# Recognition of a Helix-and-Loop Surface on a Hydrogenase Maturation Protease

The surface considered here combines helices with the loops beside them. Much of it is nonpolar, formed by leucine, methionine, proline, alanine and cysteine side chains, but acidic residues sit among them and exposed backbone offers partners for hydrogen bonds. A binder must therefore satisfy both greasy and polar neighbours.

The target is the hydrogenase maturation protease from Akkermansia, possibly only one domain of it. The binder is a 70-residue minibinder, with two helices contributing most of its contacts. Every structure and every verdict on binding below was computed, not measured in an experiment.

Target sequence: MESEEYTEELRGCPVKGNAYPVLVLGVGNPLMGDDGIGVELAHRLQERDYGPLVHVEEGGTLGMTLLPLLEDADTVILLDAVKTGAAPGSVVTRSRDELPRHFSHVISPHQIGMKEVLGAAQLCGTLPRAITLVGVEARHTDFCQPMSAEVRGAMPQVLELVETLISRAVAEQEARKDAHA

Starting binder sequence: MDRRERRREIRRYIRREIRRLEEQLEVTRKRKENYFAKNDDDDNEKVYKFFEDILKKLEEHLEKLEKLLE

Backbone model:
């Protein structure tokens, strides 16, 4: 029995979203240097088939229009550029409970970012059960500049990490389904 | 690329961005309305301000882009 269903009346928005058991979502602006890494990763992942439980979406700069998509997701792997002071090209992963610190480093201050979108989902009680941020440290986000060598060079390692996370998420979804069969 | 072709591409991009902003406004307004329809708490000032701040950012961005098409 899924315990989340028994507690939804205690949230403000009684929504059960499971149209996307595993959602891989790349965000950012490809025109802004390294800020395009999340979208490029999603594009590369879309070239493969991870089975019927996995949806890979290029969220780009869609902002609040991503909210319905997130509301229908159970497990989210979020791909984005970060600026935390670490060396460019460094890779960080953070769980749902760690996200507020990393969203304070959102690169595009004039756009509605994932901080606002996830905040709205939380207020509505529709936040995905599991969220993992895979962040790549940006060197720059300059307009119409190419992706830096450091970030581009990190892509093979990041793709491998994301595919490992996808495999784990799929296994967890299958284990939960078997436990309720 | 000649100037007319570049100008047409820039205007096409701006029109796409306007549509994206309008969609964000629609989603935001609907979720704000749904929240307050389900929550009759008189002390929801923080939630009201959260949604209003998002709407303000979106509306200001939309205004700037609409001026670029004039």

On the target, the helical part of the site includes M64, L67, P68, E71, E116, A120 and L123. The loop part includes G12, C13, P14, T61, L62 and I112. The starting binder was not given a reliable placement on this surface, so its own contacts cannot be described. In each round, mutations were made to the best design so far, called the baseline.

## 1. R20→N

The mutation R20→N, in the binder's first helix, was introduced. The interaction between the target and the R20→N variant was predicted to benefit, and the variant became the new baseline. No dependable contacts were available for R20. In the new model, the side chain of N20 hydrogen-bonded to the backbone of the target's T61 and lay against its L62. One plausible reason is that a smaller, uncharged side chain suited this spot better than a long, positively charged one.

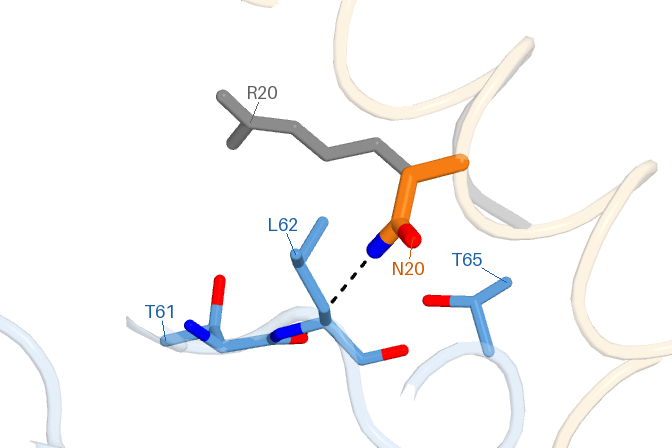
Close-up of R20→N with the target's T61, L62 and T65; the old side chain is gray, the new one orange and the target's residues blue. In every panel, a dashed line is a polar contact in that particular model; the text follows the consensus of the predictions, so the two can differ.

## 2. K57→M

The next mutation was K57→M, in the binder's second helix. Engineered into the baseline, it was predicted to loosen binding to the target, so the baseline stayed as it was. K57 had rested against the target's I112 and formed a salt bridge with its E116. With M57 the model no longer gave a trustworthy placement. Methionine is uncharged and cannot form that salt bridge, which may have contributed.

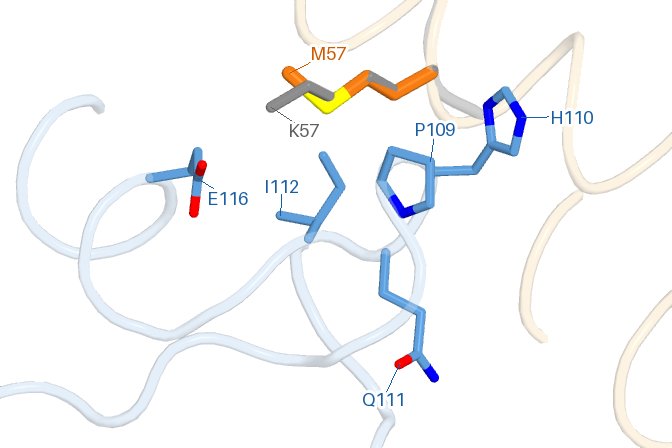
Close-up of K57→M, with the variant laid onto the earlier design's pose, and the target's P109, H110, Q111, I112 and E116.

## 3. V27→F

In the first helix, V27→F was tried. For this variant of the binder, predicted affinity increased relative to the baseline, and F27 was carried forward. V27 had touched only the target's L67; F27 reached M64, T65, L67 and P68. The larger aromatic side chain probably covered more of this nonpolar patch. Elsewhere, binder Q24 gained a hydrogen bond to the backbone of the target's T61, while T28 lost its contact with M64 and H61 its contact with H110.

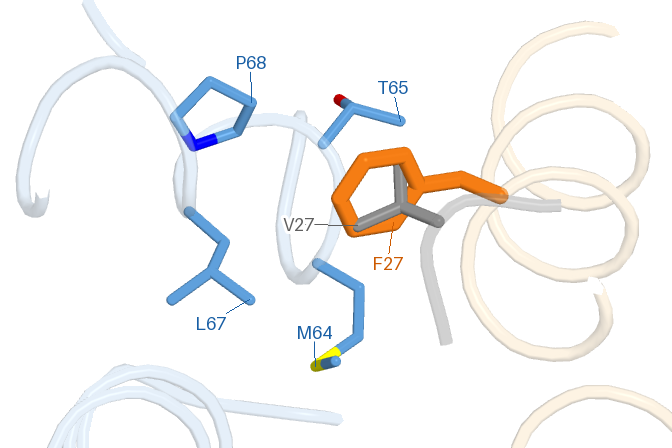
Close-up of V27→F with the target's M64, T65, L67 and P68.

## 4. E17→M and K57→G

This round paired E17→M in the first helix with K57→G in the second. If tested, the double variant should come out far behind the baseline, according to the prediction, and it was set aside. E17 had hydrogen-bonded to the target's T61, while K57 had contacted I112 and paired with E116. The variant had no reliable placement. Neither replacement can supply the lost polar interaction through its side chain, a likely handicap, but the round cannot divide the blame between them.

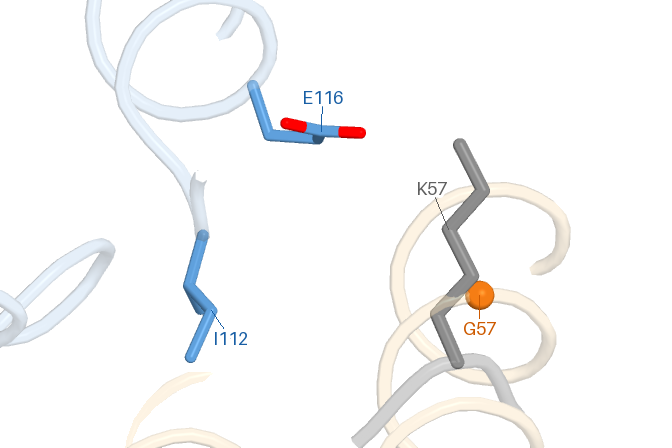
Close-up of K57→G with the target's I112 and E116.

## 5. N44→D

N44→D fell near the start of the second helix. My guess, following the prediction, is that N44→D leaves binding essentially unchanged; the baseline was kept. Neither N44 nor D44 held a lasting contact with the target in these models. With no close partner, the added negative charge probably had little to act on.

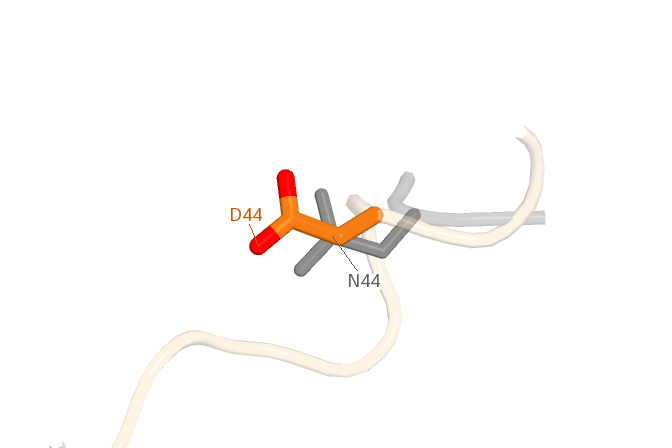
Close-up of N44→D, where no target residue is close enough to be drawn.

## 6. I54→V and K57→E

Two second-helix mutations were combined: I54→V and K57→E. The interaction between the target and the double variant was predicted to suffer, and the baseline stood. I54 had touched the target's M64, I112 and E116, whereas the smaller V54 kept only M64. E57 still met I112 but lost the salt bridge with E116. Two negative charges facing each other would be unfavourable, which may explain part of the loss; the share due to the trimmed I54 remains unknown.

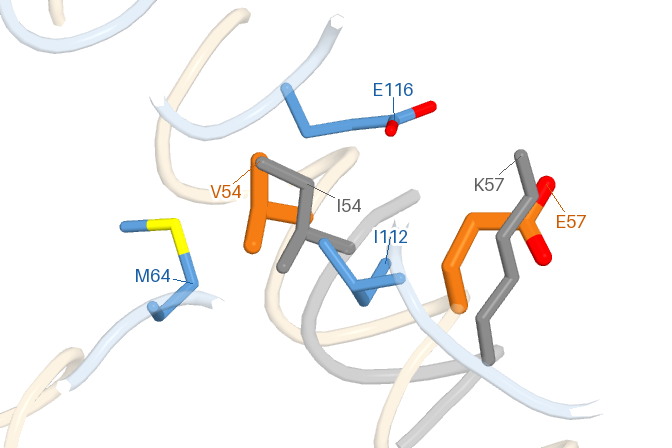
Close-up of I54→V and K57→E with the target's M64, I112 and E116.

## 7. Q24→L and F50→H

Q24→L in the first helix was joined by F50→H in the second. Engineered into the baseline, the pair was predicted to loosen binding severely, and it was not retained. The Q24 side chain had hydrogen-bonded to the backbone of the target's T61, L62 and M64, while F50 had covered G119, A120 and L123. The variant's placement was unreliable. Leucine cannot make Q24's side-chain hydrogen bonds, and histidine is more polar than phenylalanine; either change could have hurt.

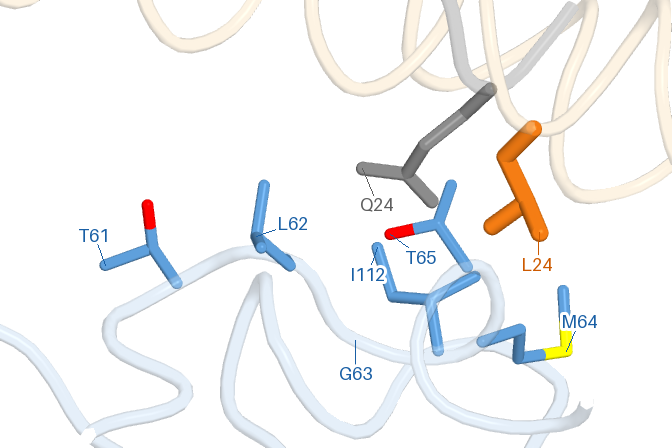
Close-up of Q24→L with the target's T61, L62, G63, M64, T65 and I112.

## 8. F50→K

Here F50→K was tested alone. For this variant of the binder, predicted affinity decreased relative to the baseline, which remained in place. K50 still touched the target's G119, A120 and L123, and added E116. Binder residues Y35 and F51 also gained contact with the target's C124. The number of neighbours therefore does not account for the result. A charged side chain against a largely nonpolar patch is the more likely difficulty.

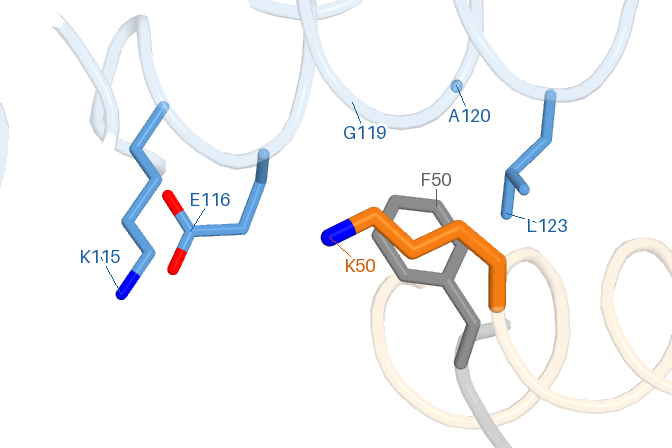
Close-up of F50→K with the target's K115, E116, G119, A120 and L123.

## 9. E23→N and Y35→A

Two first-helix mutations, E23→N and Y35→A, were made together. If tested, the double variant should come out far ahead of the baseline, by the prediction, and both mutations were carried forward. Position 23 made only slight contact with the target's T65 before and after; position 35 exchanged a faint contact with L123 for one with G12. The binder also shifted on the surface, bringing R31 to the target's P14, V47 to C13 and F51 to M64, while R31 left L67. Losing the bulk of Y35 may have helped this resettling, but the two mutations were never separated.

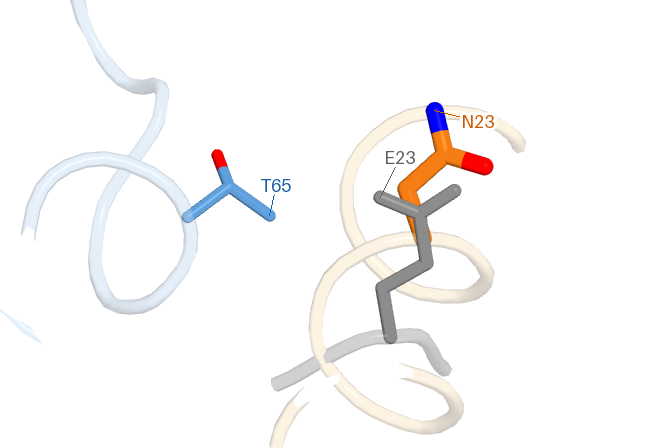
Close-up of E23→N with the target's T65.

## 10. N20→L

Position 20 was revisited with N20→L. My guess, in line with the prediction, is that this mutation leaves binding about the same, and N20 stayed in the baseline. N20 had hydrogen-bonded to the backbone of the target's T61 and rested on L62; L20 only grazed both. The hydrogen bond therefore does not appear essential in the model. Leucine's nonpolar character may have compensated near L62.

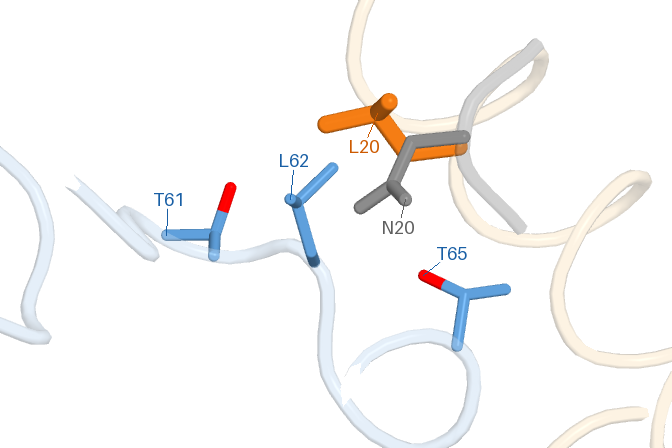
Close-up of N20→L with the target's T61, L62 and T65.

## 11. F27→M and R31→K

F27→M was combined with R31→K, both in the first helix. The interaction between the target and this double variant was predicted to suffer, and the baseline was retained. M27 kept the target's M64 and P68, gained T65 and lost L67. K31 preserved the salt bridge with E71 but exchanged P14 for L67 and C124. The binder shifted again: V47 lost C13 and L123, and F51 lost M64, despite new contacts from T28, A35 and N39. Methionine lacks phenylalanine's aromatic ring, a possible disadvantage, but the mutations' effects cannot be separated.

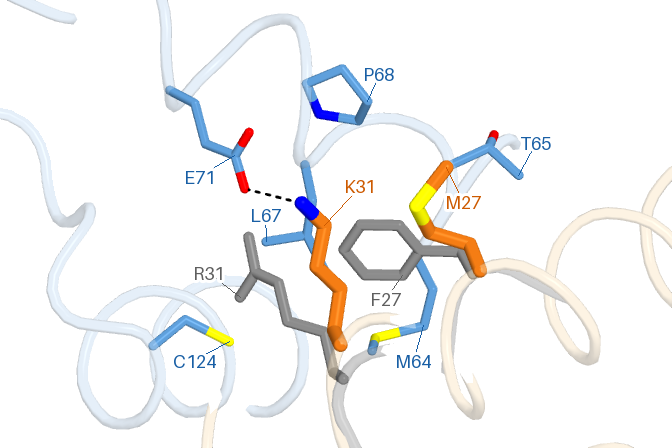
Close-up of F27→M and R31→K, with the old binder laid onto the new pose, and the target's M64, T65, L67, P68, E71 and C124.

## 12. F51→Y

In the second helix, F51→Y was introduced. Engineered into the baseline, it was predicted to preserve binding to the target at about the same level, and F51 was kept. F51 had touched the target's M64, L67 and A120; Y51 retained only M64, while binder V47 gained C124. Tyrosine keeps the aromatic ring while adding a polar hydroxyl, which may be why the change was tolerated.

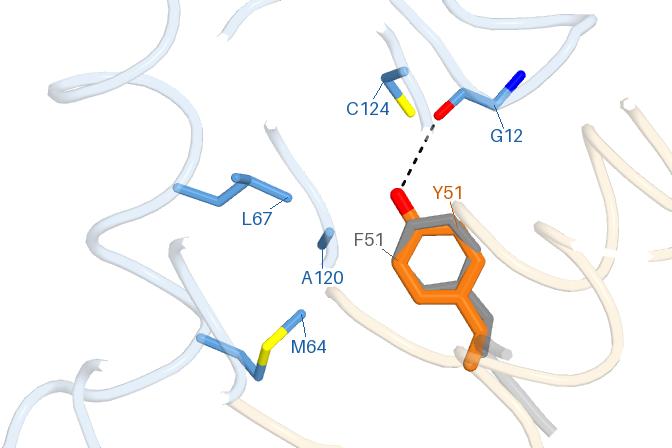
Close-up of F51→Y with the target's G12, M64, L67, A120 and C124.

## 13. K46→M

K46→M came next, also in the second helix. For this variant of the binder, predicted affinity roughly matched that of the baseline, which did not change. K46 had made only marginal contact with the target's L123, whereas M46 settled against it. Methionine suits a nonpolar neighbour, but this extra contact brought no clear predicted gain.

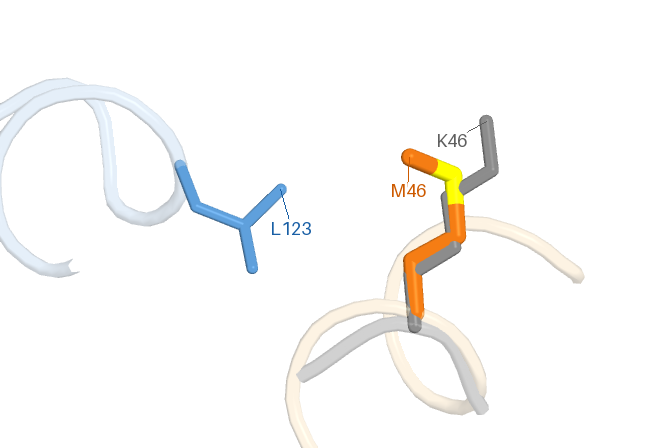
Close-up of K46→M with the target's L123.

## 14. K57→M

K57→M was tried again, now on the later baseline. If tested, it should come out about level with that baseline, according to the prediction; K57 was retained. M57 kept contact with the target's I112 but gave up the salt bridge with E116. The same mutation had looked harmful in the earlier design. Perhaps the improved interface could better absorb the loss of one charged pair.

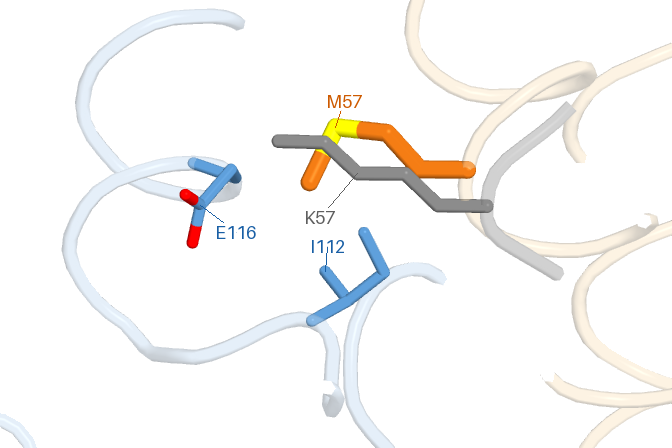
Close-up of K57→M with the target's I112 and E116.

## 15. N20→D and F27→R

This round joined N20→D and F27→R in the first helix. My guess, as the prediction has it, is that the pair weakens binding greatly, and it was rejected. N20 had bonded to the T61 backbone and met L62, while F27 had covered the target's M64, L67 and P68. The variant had no dependable placement. Both mutations put charge beside nonpolar target residues, a probable burden, though their separate effects are unknown.

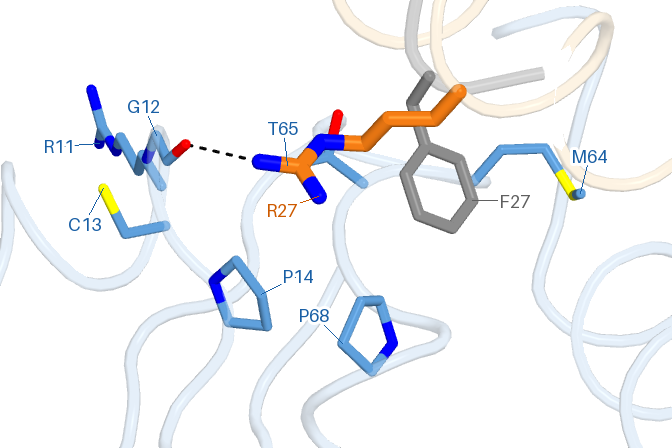
Close-up of F27→R with the target's R11, G12, C13, P14, M64, T65 and P68.

## 16. D41→Y

D41→Y altered the loop between the helices. The interaction between the target and this variant was predicted to suffer, and D41 remained. Neither D41 nor Y41 made a lasting contact with the target. Elsewhere, R31 moved from the target's P14 to L67, V47 lost C13, and F51 lost L67, while K46 gained L123. These changes accompany the weaker prediction but do not clearly explain it.

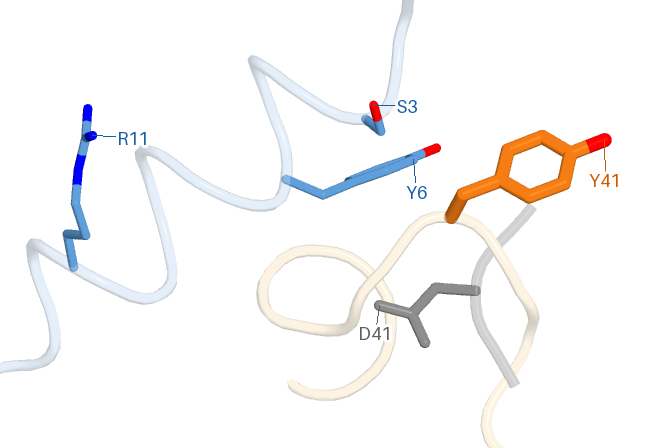
Close-up of D41→Y with the target's S3, Y6 and R11.

## The resulting design

The best design carried R20→N, V27→F, E23→N and Y35→A. It was predicted to be far better than the starting binder, with a confidently modelled interface.

Final binder sequence: MDRRERRREIRRYIRREIRNLENQLEFTRKRKENAFAKNDDDDNEKVYKFFEDILKKLEEHLEKLEKLLE

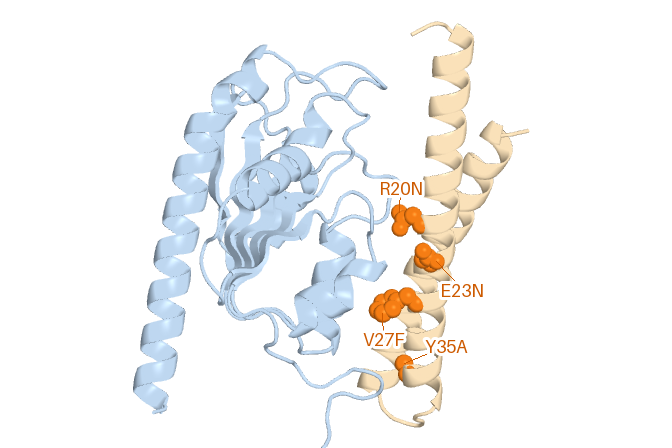
The whole final complex, with the target in pale blue, the binder in pale orange, and the side chains that differ from the start as orange spheres.

## What this target wants from a binder

The predictions favor nonpolar side chains over the target's greasy patches. F27 covers M64, L67 and P68, and it was favored over valine in a direct comparison. F50 covers G119, A120 and L123; lysine there was predicted to be worse. At position 51, phenylalanine and tyrosine were about equal. I54 and L58 add nonpolar contacts around I112, though L58 was never varied and I54 only alongside another mutation.

Polar side chains have their own places. Q24 bonds to the backbone of L62 and M64, E17 bonds to T61, and R31 pairs with E71; none was tested alone, so their individual value remains uncertain. Position 20 favored asparagine over arginine, yet accepted leucine equally well. At position 57, lysine can pair with E116, but methionine was tolerated in the later design.

The predictions advise against charge in the nonpolar patch at position 50, and more tentatively at position 27, where arginine was tried only in a pair. Glycine or glutamate at position 57 is also doubtful, again on paired evidence. Finally, residues away from the main contacts still deserve care: D41→Y was predicted to hurt without touching the target, while E23→N and Y35→A together brought a large predicted gain from positions with only slight contact.